A nanobody against the bacterial 5'-nucleotidase SurE

SurE is a bacterial enzyme that removes phosphate from nucleotides. The site considered here combines loops, strands and parts of helices, with aromatic and aliphatic side chains set among charged ones.

Target sequence: MNILISNDDGIYAAGVRALAEALSDTEHRITVVCPDRERSATGHALTLQEPLRVDQIEGVYPSNIEAWACSGTPSDTVKLALDALLSDRPDLVLSGINRGANLGTDVLYSGTVSAAMEGVLEGVPSIAFSLTSFAHLDFSAAANFAKKMVNMIATYPLEEAILLNVNIPAIPESDICGAVVTRLGIRRYKDLFEKRIDPRGKTYYWLSGVVVEEEAEADTDIQAIRDNYVTITPLKYDLTLATAIPFMNTWTEKLTTLTGS

Starting nanobody, 120 residues: QVQLQESGGGLVQPGGSLRLSCAASGLINVDAEYSWYRQAPGKERELVATTIGFGSTNQYADSVKGRFTISRDNAKNTVSLQMNSLKPEDTAVYYCNLKYQVFARGLDYWGQGTQVTVSS

Computed backbone of the complex, before any changes:
């Protein structure tokens, strides 16, 4: 397969280097295109007010892997790769392996997930990989799991372009209980803003927050990670709540009816 | 803001023991990850030990495995590093570090450090 690898931690990050290294000894053709620096919490942002620049990177990745650094967001990077840099359309887009989890509702803020979703928007199946620790620096077990998933997709191709959001617990491989398919949980935060007053008496705020400790439903990614499973959550870009459309149609009848009285 | 305060450093003979402690104050995420780093003179700061999953998973640098033990007390928001069989090579400033995520963004907090000196 032709595989595009990106991330939001940047071209030099340990996670993406581990992923590329793990895949370098396969029959797959690997191209790495990443932001030139860490771009966490950008969501699905695009750069519209300045040009994007790319530089080829040498001496960091195995010699059989082409690598590029991009001046934009994770979404910019994947969009530019698919439209302008790659000579052949990839069969698969990978984003990661991210340093830190992308679970539940936090997916909405994730550059890692957004980079993978950009592949889906272009009709390419995509996987976002995250290691669930920000402190843990060894990506070798997560990279091995990611390689297994890539080989599974090569053997059992997906019928349509979907995003697989994969979170891998940062525990010894022997302690991982297995892999499960999940839905997104909800990560709730409290004490979101810390109000401050500067030396001139003006109010300003820091976005902070603490995760609300609560038991989650067993079929969610949040609970499955706590139970030491690798989580696989299939995602799509279509945010339509289809089950509400019939009810909302009762509104449009009333909204389009002119009162004759 | 989160603030970290280390204690327990000092001078000790080779083969001796010390216990470092780090007290965290402020708004602390329940899934926060605590680490100890160290920096010897003229060297880069290096990871020594990390505790993840409310203390259920501990990882160590190869140079300290079997000699150092990290532990945390979630009720007191403290993390400790028990250092046994100390060697001159363990001489460094030891830093407490706390990491957690808010809205898929990593946040990173450091203490000011405590000196450990292993010398005869």
């Amino acid at each position: 397969m032709n595989i595009l690898i990106s991330n939001d931690d940047g071209i030099y990050a340990a996670g993406v280097r581990a992923l590329a290294e793990a895949l370098s000894d396969t029959e797959h053709r690997i191209t790495v295109v990443c932001p030139d620096r860490e771009r966490s919490a950008t969501g699905h942002a695009l750069t519209l007010q300045e040009p994007l620049r790319v530089d080829q990177i040498e001496g960091v990745y195995p010699s059989n892997i082409e690598a590029w650094a991009c001046s934009g967001t994770p979404s910019d990077t994947v969009k530019l790769a698919l439209d302008a840099l790659l000579s052949d359309r990839p069969d698969l887009v990978l984003s990661g392996i991210n340093r830190g989890a992308n679970l539940g509702t936090d997916v909405l803020y994730s550059g890692t997930v957004s980079a993978a979703m950009e592949g889906v928007l272009e009709g390419v199946p995509s996987i976002a990989f995250s290691l669930t620790s920000f402190a843990h620096l060894d990506f070798s077990a997560a990279a091995n799991f990611a390689k297994k998933m890539v080989n599974m997709i090569a053997t059992y191709p997906l019928e349509e372009a979907i995003l697989l959001n994969v979170n891998i617990p940062a525990i010894p491989e022997s302690d991982i209980c297995g892999a499960v398919v999940t839905r997104l949980g909800i990560r709730r935060y409290k004490d979101l803003f810390e109000k401050r007053i500067d030396p001139r008496g003006k109010t300003y705020y820091w976005l902070s927050g603490v995760v609300v400790e609560e038991e989650a439903e067993a079929d969610t990614d949040i609970q499955a990670i706590r139970d030491n499973y690798v989580t696989i959550t299939p995602l799509k870009y279509d945010l339509t709540l289809a089950t509400a459309i019939p009810f909302m149609n009762t509104w449009t009848e009333k909204l389009t009816t002119l009162t004759g009285s | 803001q989160v603030q970290l305060q280390e204690s327990g450093g000092g001078l000790v003979q080779p083969g001796g023991s010390l216990r470092l402690s780090c007290a965290a104050s402020g708004l602390i995420n329940v899934d926060a990850e605590y680490s100890w780093y160290r920096q010897a003179p003229g060297k880069e700061r290096e990871l020594v030990a990390t505790t993840i999953g409310f203390g259920s998973t501990n990882q160590y640098a190869d140079s300290v495995k079997g000699r150092f033990t990290i532990s945390r007390d979630n009720a007191k928001n403290t993390v400790s590093l028990q250092m046994n069989s100390l060697k001159p090579e363990d001489t460094a400033v030891y830093y407490c570090n706390l990491k957690y995520q808010v809205f898929a963004r990593g946040l990173d907090y450091w203490g000011q450090g405590t000196q450990v000196t292993v010398s005869s």

Residues are numbered sequentially along each chain, not by an antibody scheme. All structures and binding effects described here are computed, not measured.

At the start, binder CDR1 lies against target V210, V211 and the S133 to A135 loop, and CDR2 reaches target I171 and P172. CDR3 meets target Y109 and Y189. Each design is made from the best so far, called the working design, and its mutations are carried forward only where stated.

1. Q101V, in CDR3, is predicted to leave binding about the same. The glutamine rests on target G100 and hydrogen-bonds to the backbone of target A101. Valine gives up both contacts, but its own backbone bonds to target R187, which may compensate.

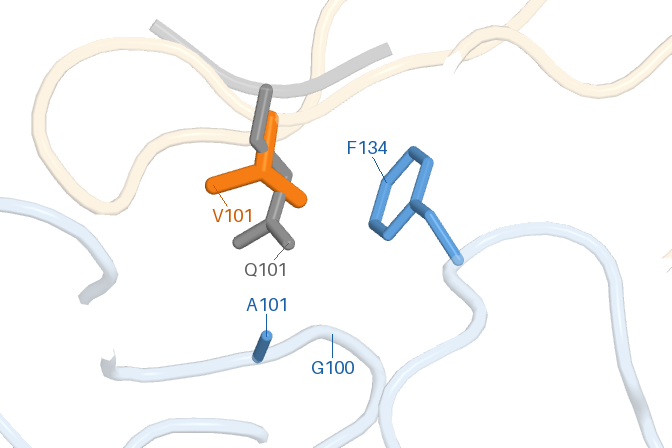
Q101V beside target G100, A101 and F134, with the old side chain gray, the new one orange and target residues blue. Dashes in these pictures mark polar contacts in a single prediction; the text goes by what most predictions agree on, which may be fewer bonds.

2. E33G, in CDR1, also makes little difference to predicted binding. The glutamate hydrogen-bonds to target S133 and the backbone of F134 and A135, whereas glycine only grazes A135. Binder T57 loses target I171 as well. Polar groups must shed water to bond at an interface, so these hydrogen bonds may bring little net gain.

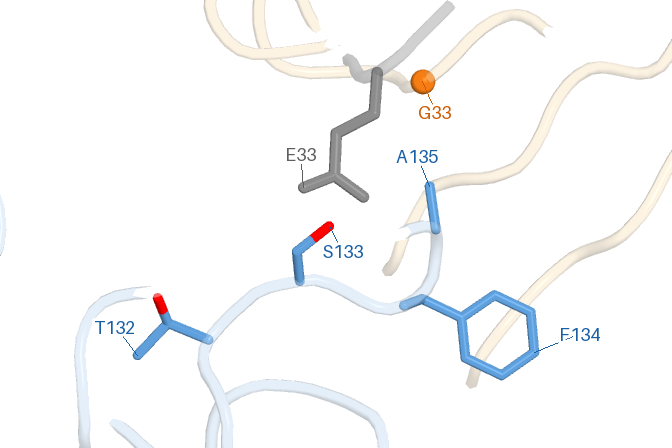
E33G with target T132, S133, F134 and A135.

3. The CDR3 mutations Y100Q, V102T and A104V are together predicted to impair binding. Binder V102 sits against target Y189, S208 and G209, while binder Y100 and A104 make only light contact. The variant cannot be placed reliably, so its contacts are unknown. Added polarity at 102, added bulk at 104 or the lost ring at 100 could each contribute.

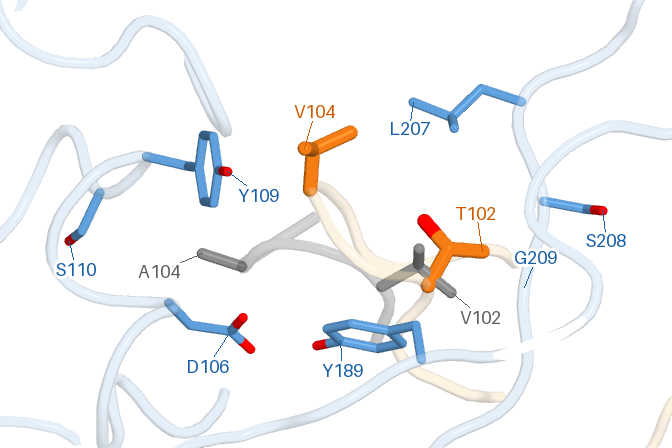
A104V and V102T laid onto the working design's pose, with target D106, Y109, S110, Y189 and L207 to G209.

4. With V30S in CDR1 and K99D and F103Y in CDR3, predicted binding holds steady. Serine loosens contact with target E213, and aspartate keeps target F134 but loses A135. Tyrosine, like the phenylalanine, lies against target Y109, Y189 and L192 and bonds through its backbone to Y189, although it loses L207. Binder F54 gains contact with target L103, T132 and I225, possibly offsetting these losses.

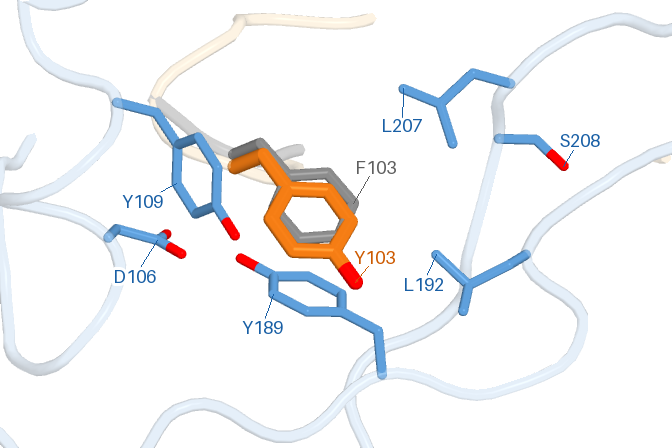
F103Y among target Y109, Y189, L192 and L207.

5. V30F, E33L and F103K, spanning CDR1 and CDR3, are predicted to impair binding severely. They enlarge the residue facing target E213, remove the carboxylate bonded to target S133 and take away the ring against target Y109 and Y189. No dependable model of the complex results, so the damage cannot be traced to one contact or mutation.

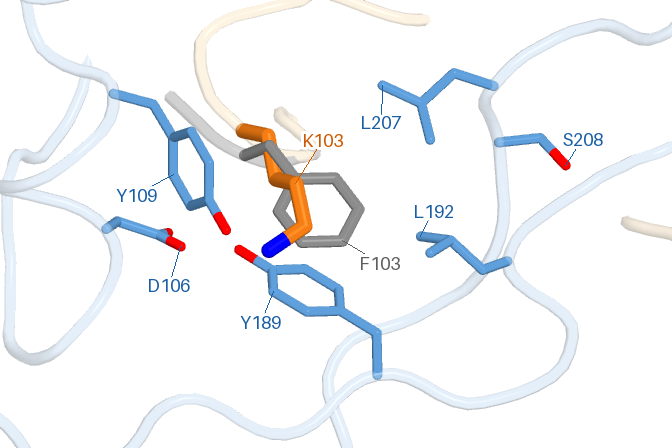
F103K with target D106, Y109, Y189 and L192.

6. F103L alone has no clear effect on predicted binding. Leucine preserves the contacts with target Y109, Y189 and L192 and the backbone hydrogen bond to Y189. It loses target L207, which binder R105 picks up. An aromatic ring therefore seems dispensable at this position.

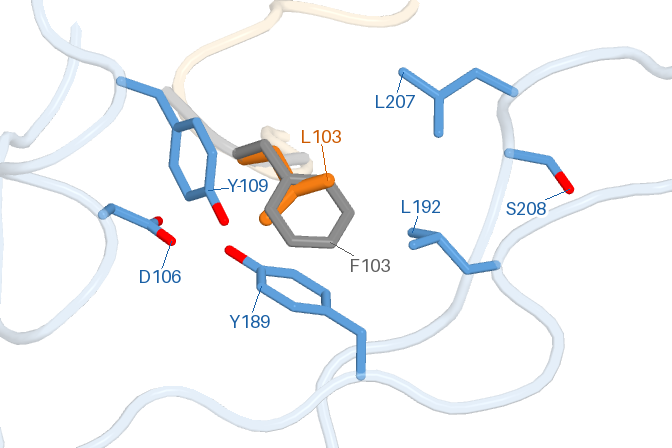
F103L with target Y109, Y189, L192 and L207.

7. Predicted binding is essentially unchanged by D31N in CDR1. Removing the charge breaks a salt bridge with target R187. The asparagine settles against target V211 instead, and binder N29 gains a hydrogen bond to the backbone of target G209, perhaps making up the difference.

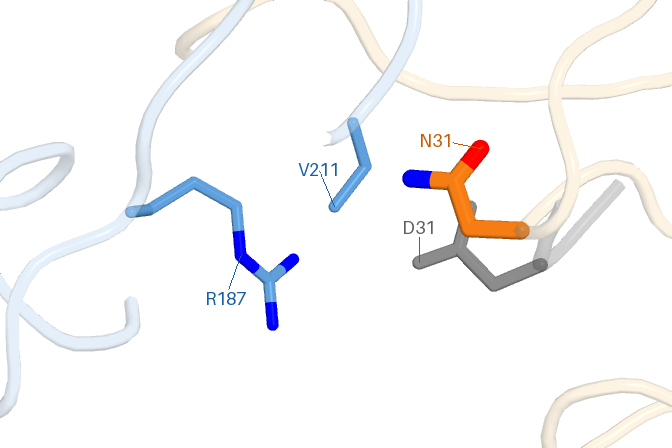
D31N with target R187 and V211.

8. T57Y, in CDR2, is predicted to improve binding. Both side chains touch target I171 and P172, but a broad ring plausibly covers this nonpolar patch better than threonine does. The nanobody also shifts: its A104 reaches target S40, and its R105 meets target W206 and bonds to the backbone of L207. Binder E33 and K99 lose contacts with target F134. Some of the benefit may come from this repositioning. The variant becomes the working design.

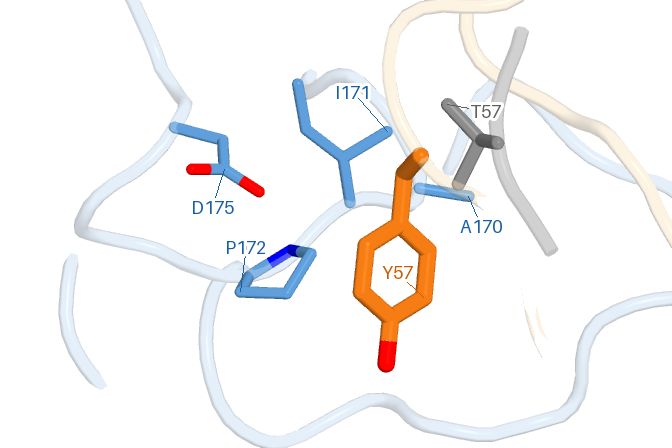
T57Y beside target A170, I171, P172 and D175.

9. Combining F54Y in CDR2 with V102E and L107F in CDR3 is predicted to impair binding. Position 54 keeps its contact with target R226, while 107 loses target S208. Glutamate retains the valine's neighbours and adds a hydrogen bond to the backbone of target G209, but partly burying its charge may be costly. Elsewhere, binder E33 gains contacts, while binder I52, S56 and A104 lose target I171, N228 and S40 respectively. No single cause is isolated.

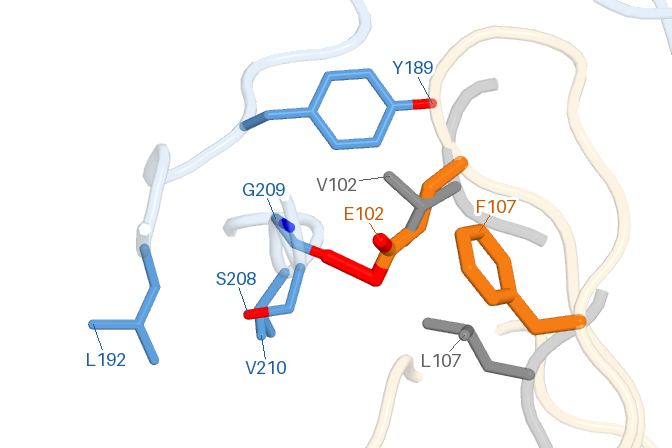
V102E and L107F with target Y189, L192, S208, G209 and V210.

10. I28Y, Y57K and A104Y, one in each CDR, are predicted to impair binding as a set. Position 28 stays at the margin of the interface. Lysine leaves target I171 and P172 for D175. Where alanine touches target S40 and A41, Y104 spreads across target A41, N102, D106, Y109 and S110 and adds hydrogen bonds. These gains evidently do not suffice, perhaps because the ring at 57 is gone or because 104 is crowded.

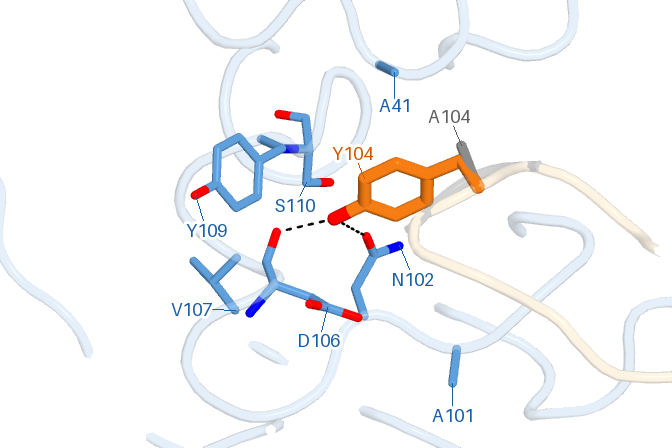
A104Y among target A41, N102, D106, Y109 and S110.

11. L27V, Q59M and G106F, again one per CDR, leave predicted binding much as it was. Neither residue at 27 holds a steady contact in this pose. Methionine sits more firmly on target H136 than glutamine does. Glycine only brushes target F134, whereas phenylalanine covers target R99, G100 and F134. The contacts do not explain why this extra packing brings no benefit.

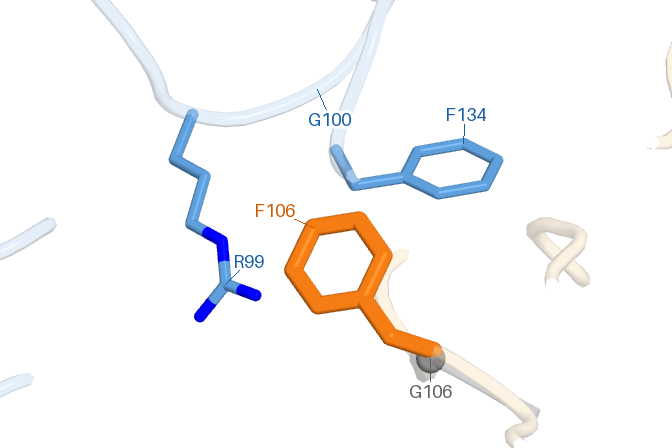
G106F with target R99, G100 and F134.

12. G106R, in CDR3, is predicted to improve binding. Arginine reaches target R99 and F134, as phenylalanine does, but also forms a salt bridge with target E38 and a hydrogen bond to the R99 backbone. These polar contacts may outweigh repulsion from the positive R99 side chain. Elsewhere, binder V30 and K99 gain contacts, while binder Q101 and A104 lose some. G106R joins T57Y in the working design.

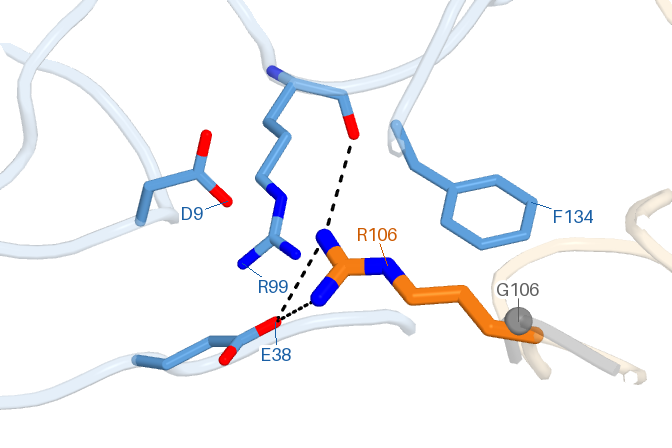
G106R with target D9, E38, R99 and F134.

13. Together, G55T in CDR2 and K99D and F103R in CDR3 are predicted to improve binding. Threonine adds a contact with target I171 that glycine lacks, and aspartate keeps target F134 while losing A135. Arginine preserves the packing against target Y109 and Y189 and the backbone bond to Y189, and adds a salt bridge with target D191. The pose shifts, pairing binder D31 with target R226 and pulling binder V30 away from target E214 and I225. The new salt bridges are a plausible cause, but the credit belongs to the set. All three mutations enter the working design.

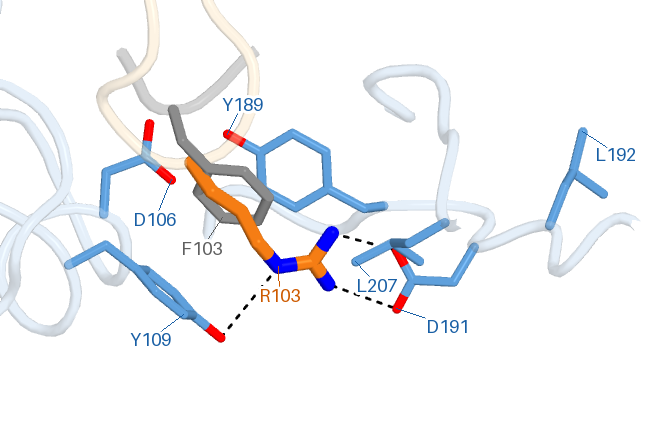
F103R among target D106, Y109, Y189 and D191.

14. V30P, in CDR1, is predicted to be about neutral for binding. Valine only skims target R226, and proline has no steady contact, so there is probably little to lose here. Binder Q101 also stops packing against target A101. The working design stays as it is.

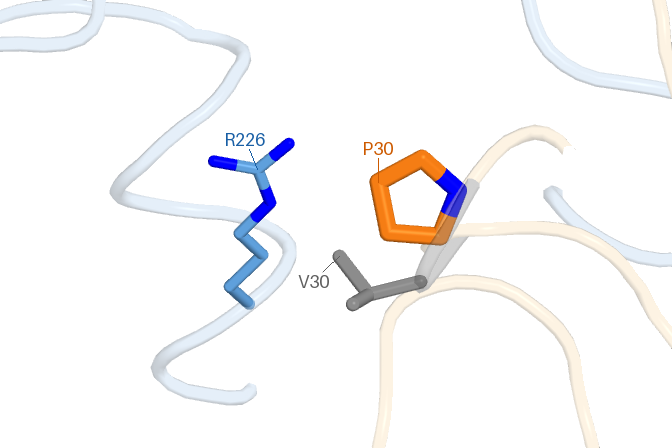
V30P near target R226.

The best overall is design 13, which carries G55T, T57Y, K99D, F103R and G106R. It is predicted to bind far better than the starting nanobody, and its interface is modelled with confidence.

Final sequence: QVQLQESGGGLVQPGGSLRLSCAASGLINVDAEYSWYRQAPGKERELVATTIGFTSYNQYADSVKGRFTISRDNAKNTVSLQMNSLKPEDTAVYYCNLDYQVRARRLDYWGQGTQVTVSS

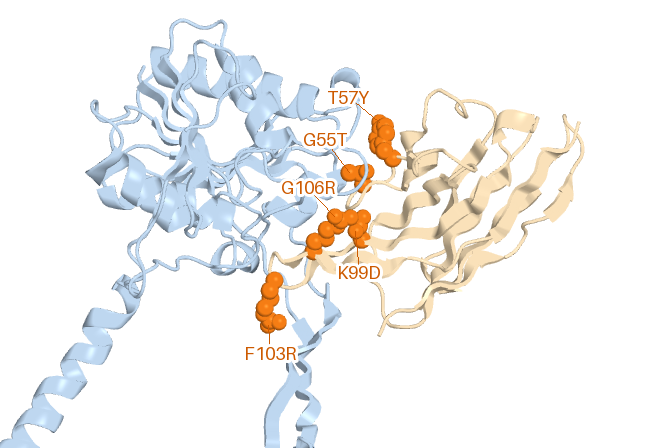
The final complex, with the target pale blue, the binder pale orange and side chains that differ from the start as orange spheres.

The predictions favor a binder that joins packing to well-placed charge. In CDR2, they favor tyrosine at 57, which covers target I171 and P172 and, in the final model, hydrogen-bonds to D175. Binder T55 adds to that patch, and binder F54 lies against target L103, T132 and I225. In CDR3, they favor arginine at 106 against target F134, although its salt bridge to target E38 is not seen in the final pose. Position 103 accepts phenylalanine, tyrosine or leucine against target Y109 and Y189, and arginine there, as part of a favorable set, also reaches target D191.

CDR1 supplies polar contacts through D31 and E33, yet it tolerates the single mutations tried at 30, 31 and 33. The unfavorable designs all carry several mutations, so the cautions are tentative. The predictions suggest keeping binder 102 nonpolar and 104 small, and avoiding both lysine at 57 and the combination of V30F, E33L and F103K.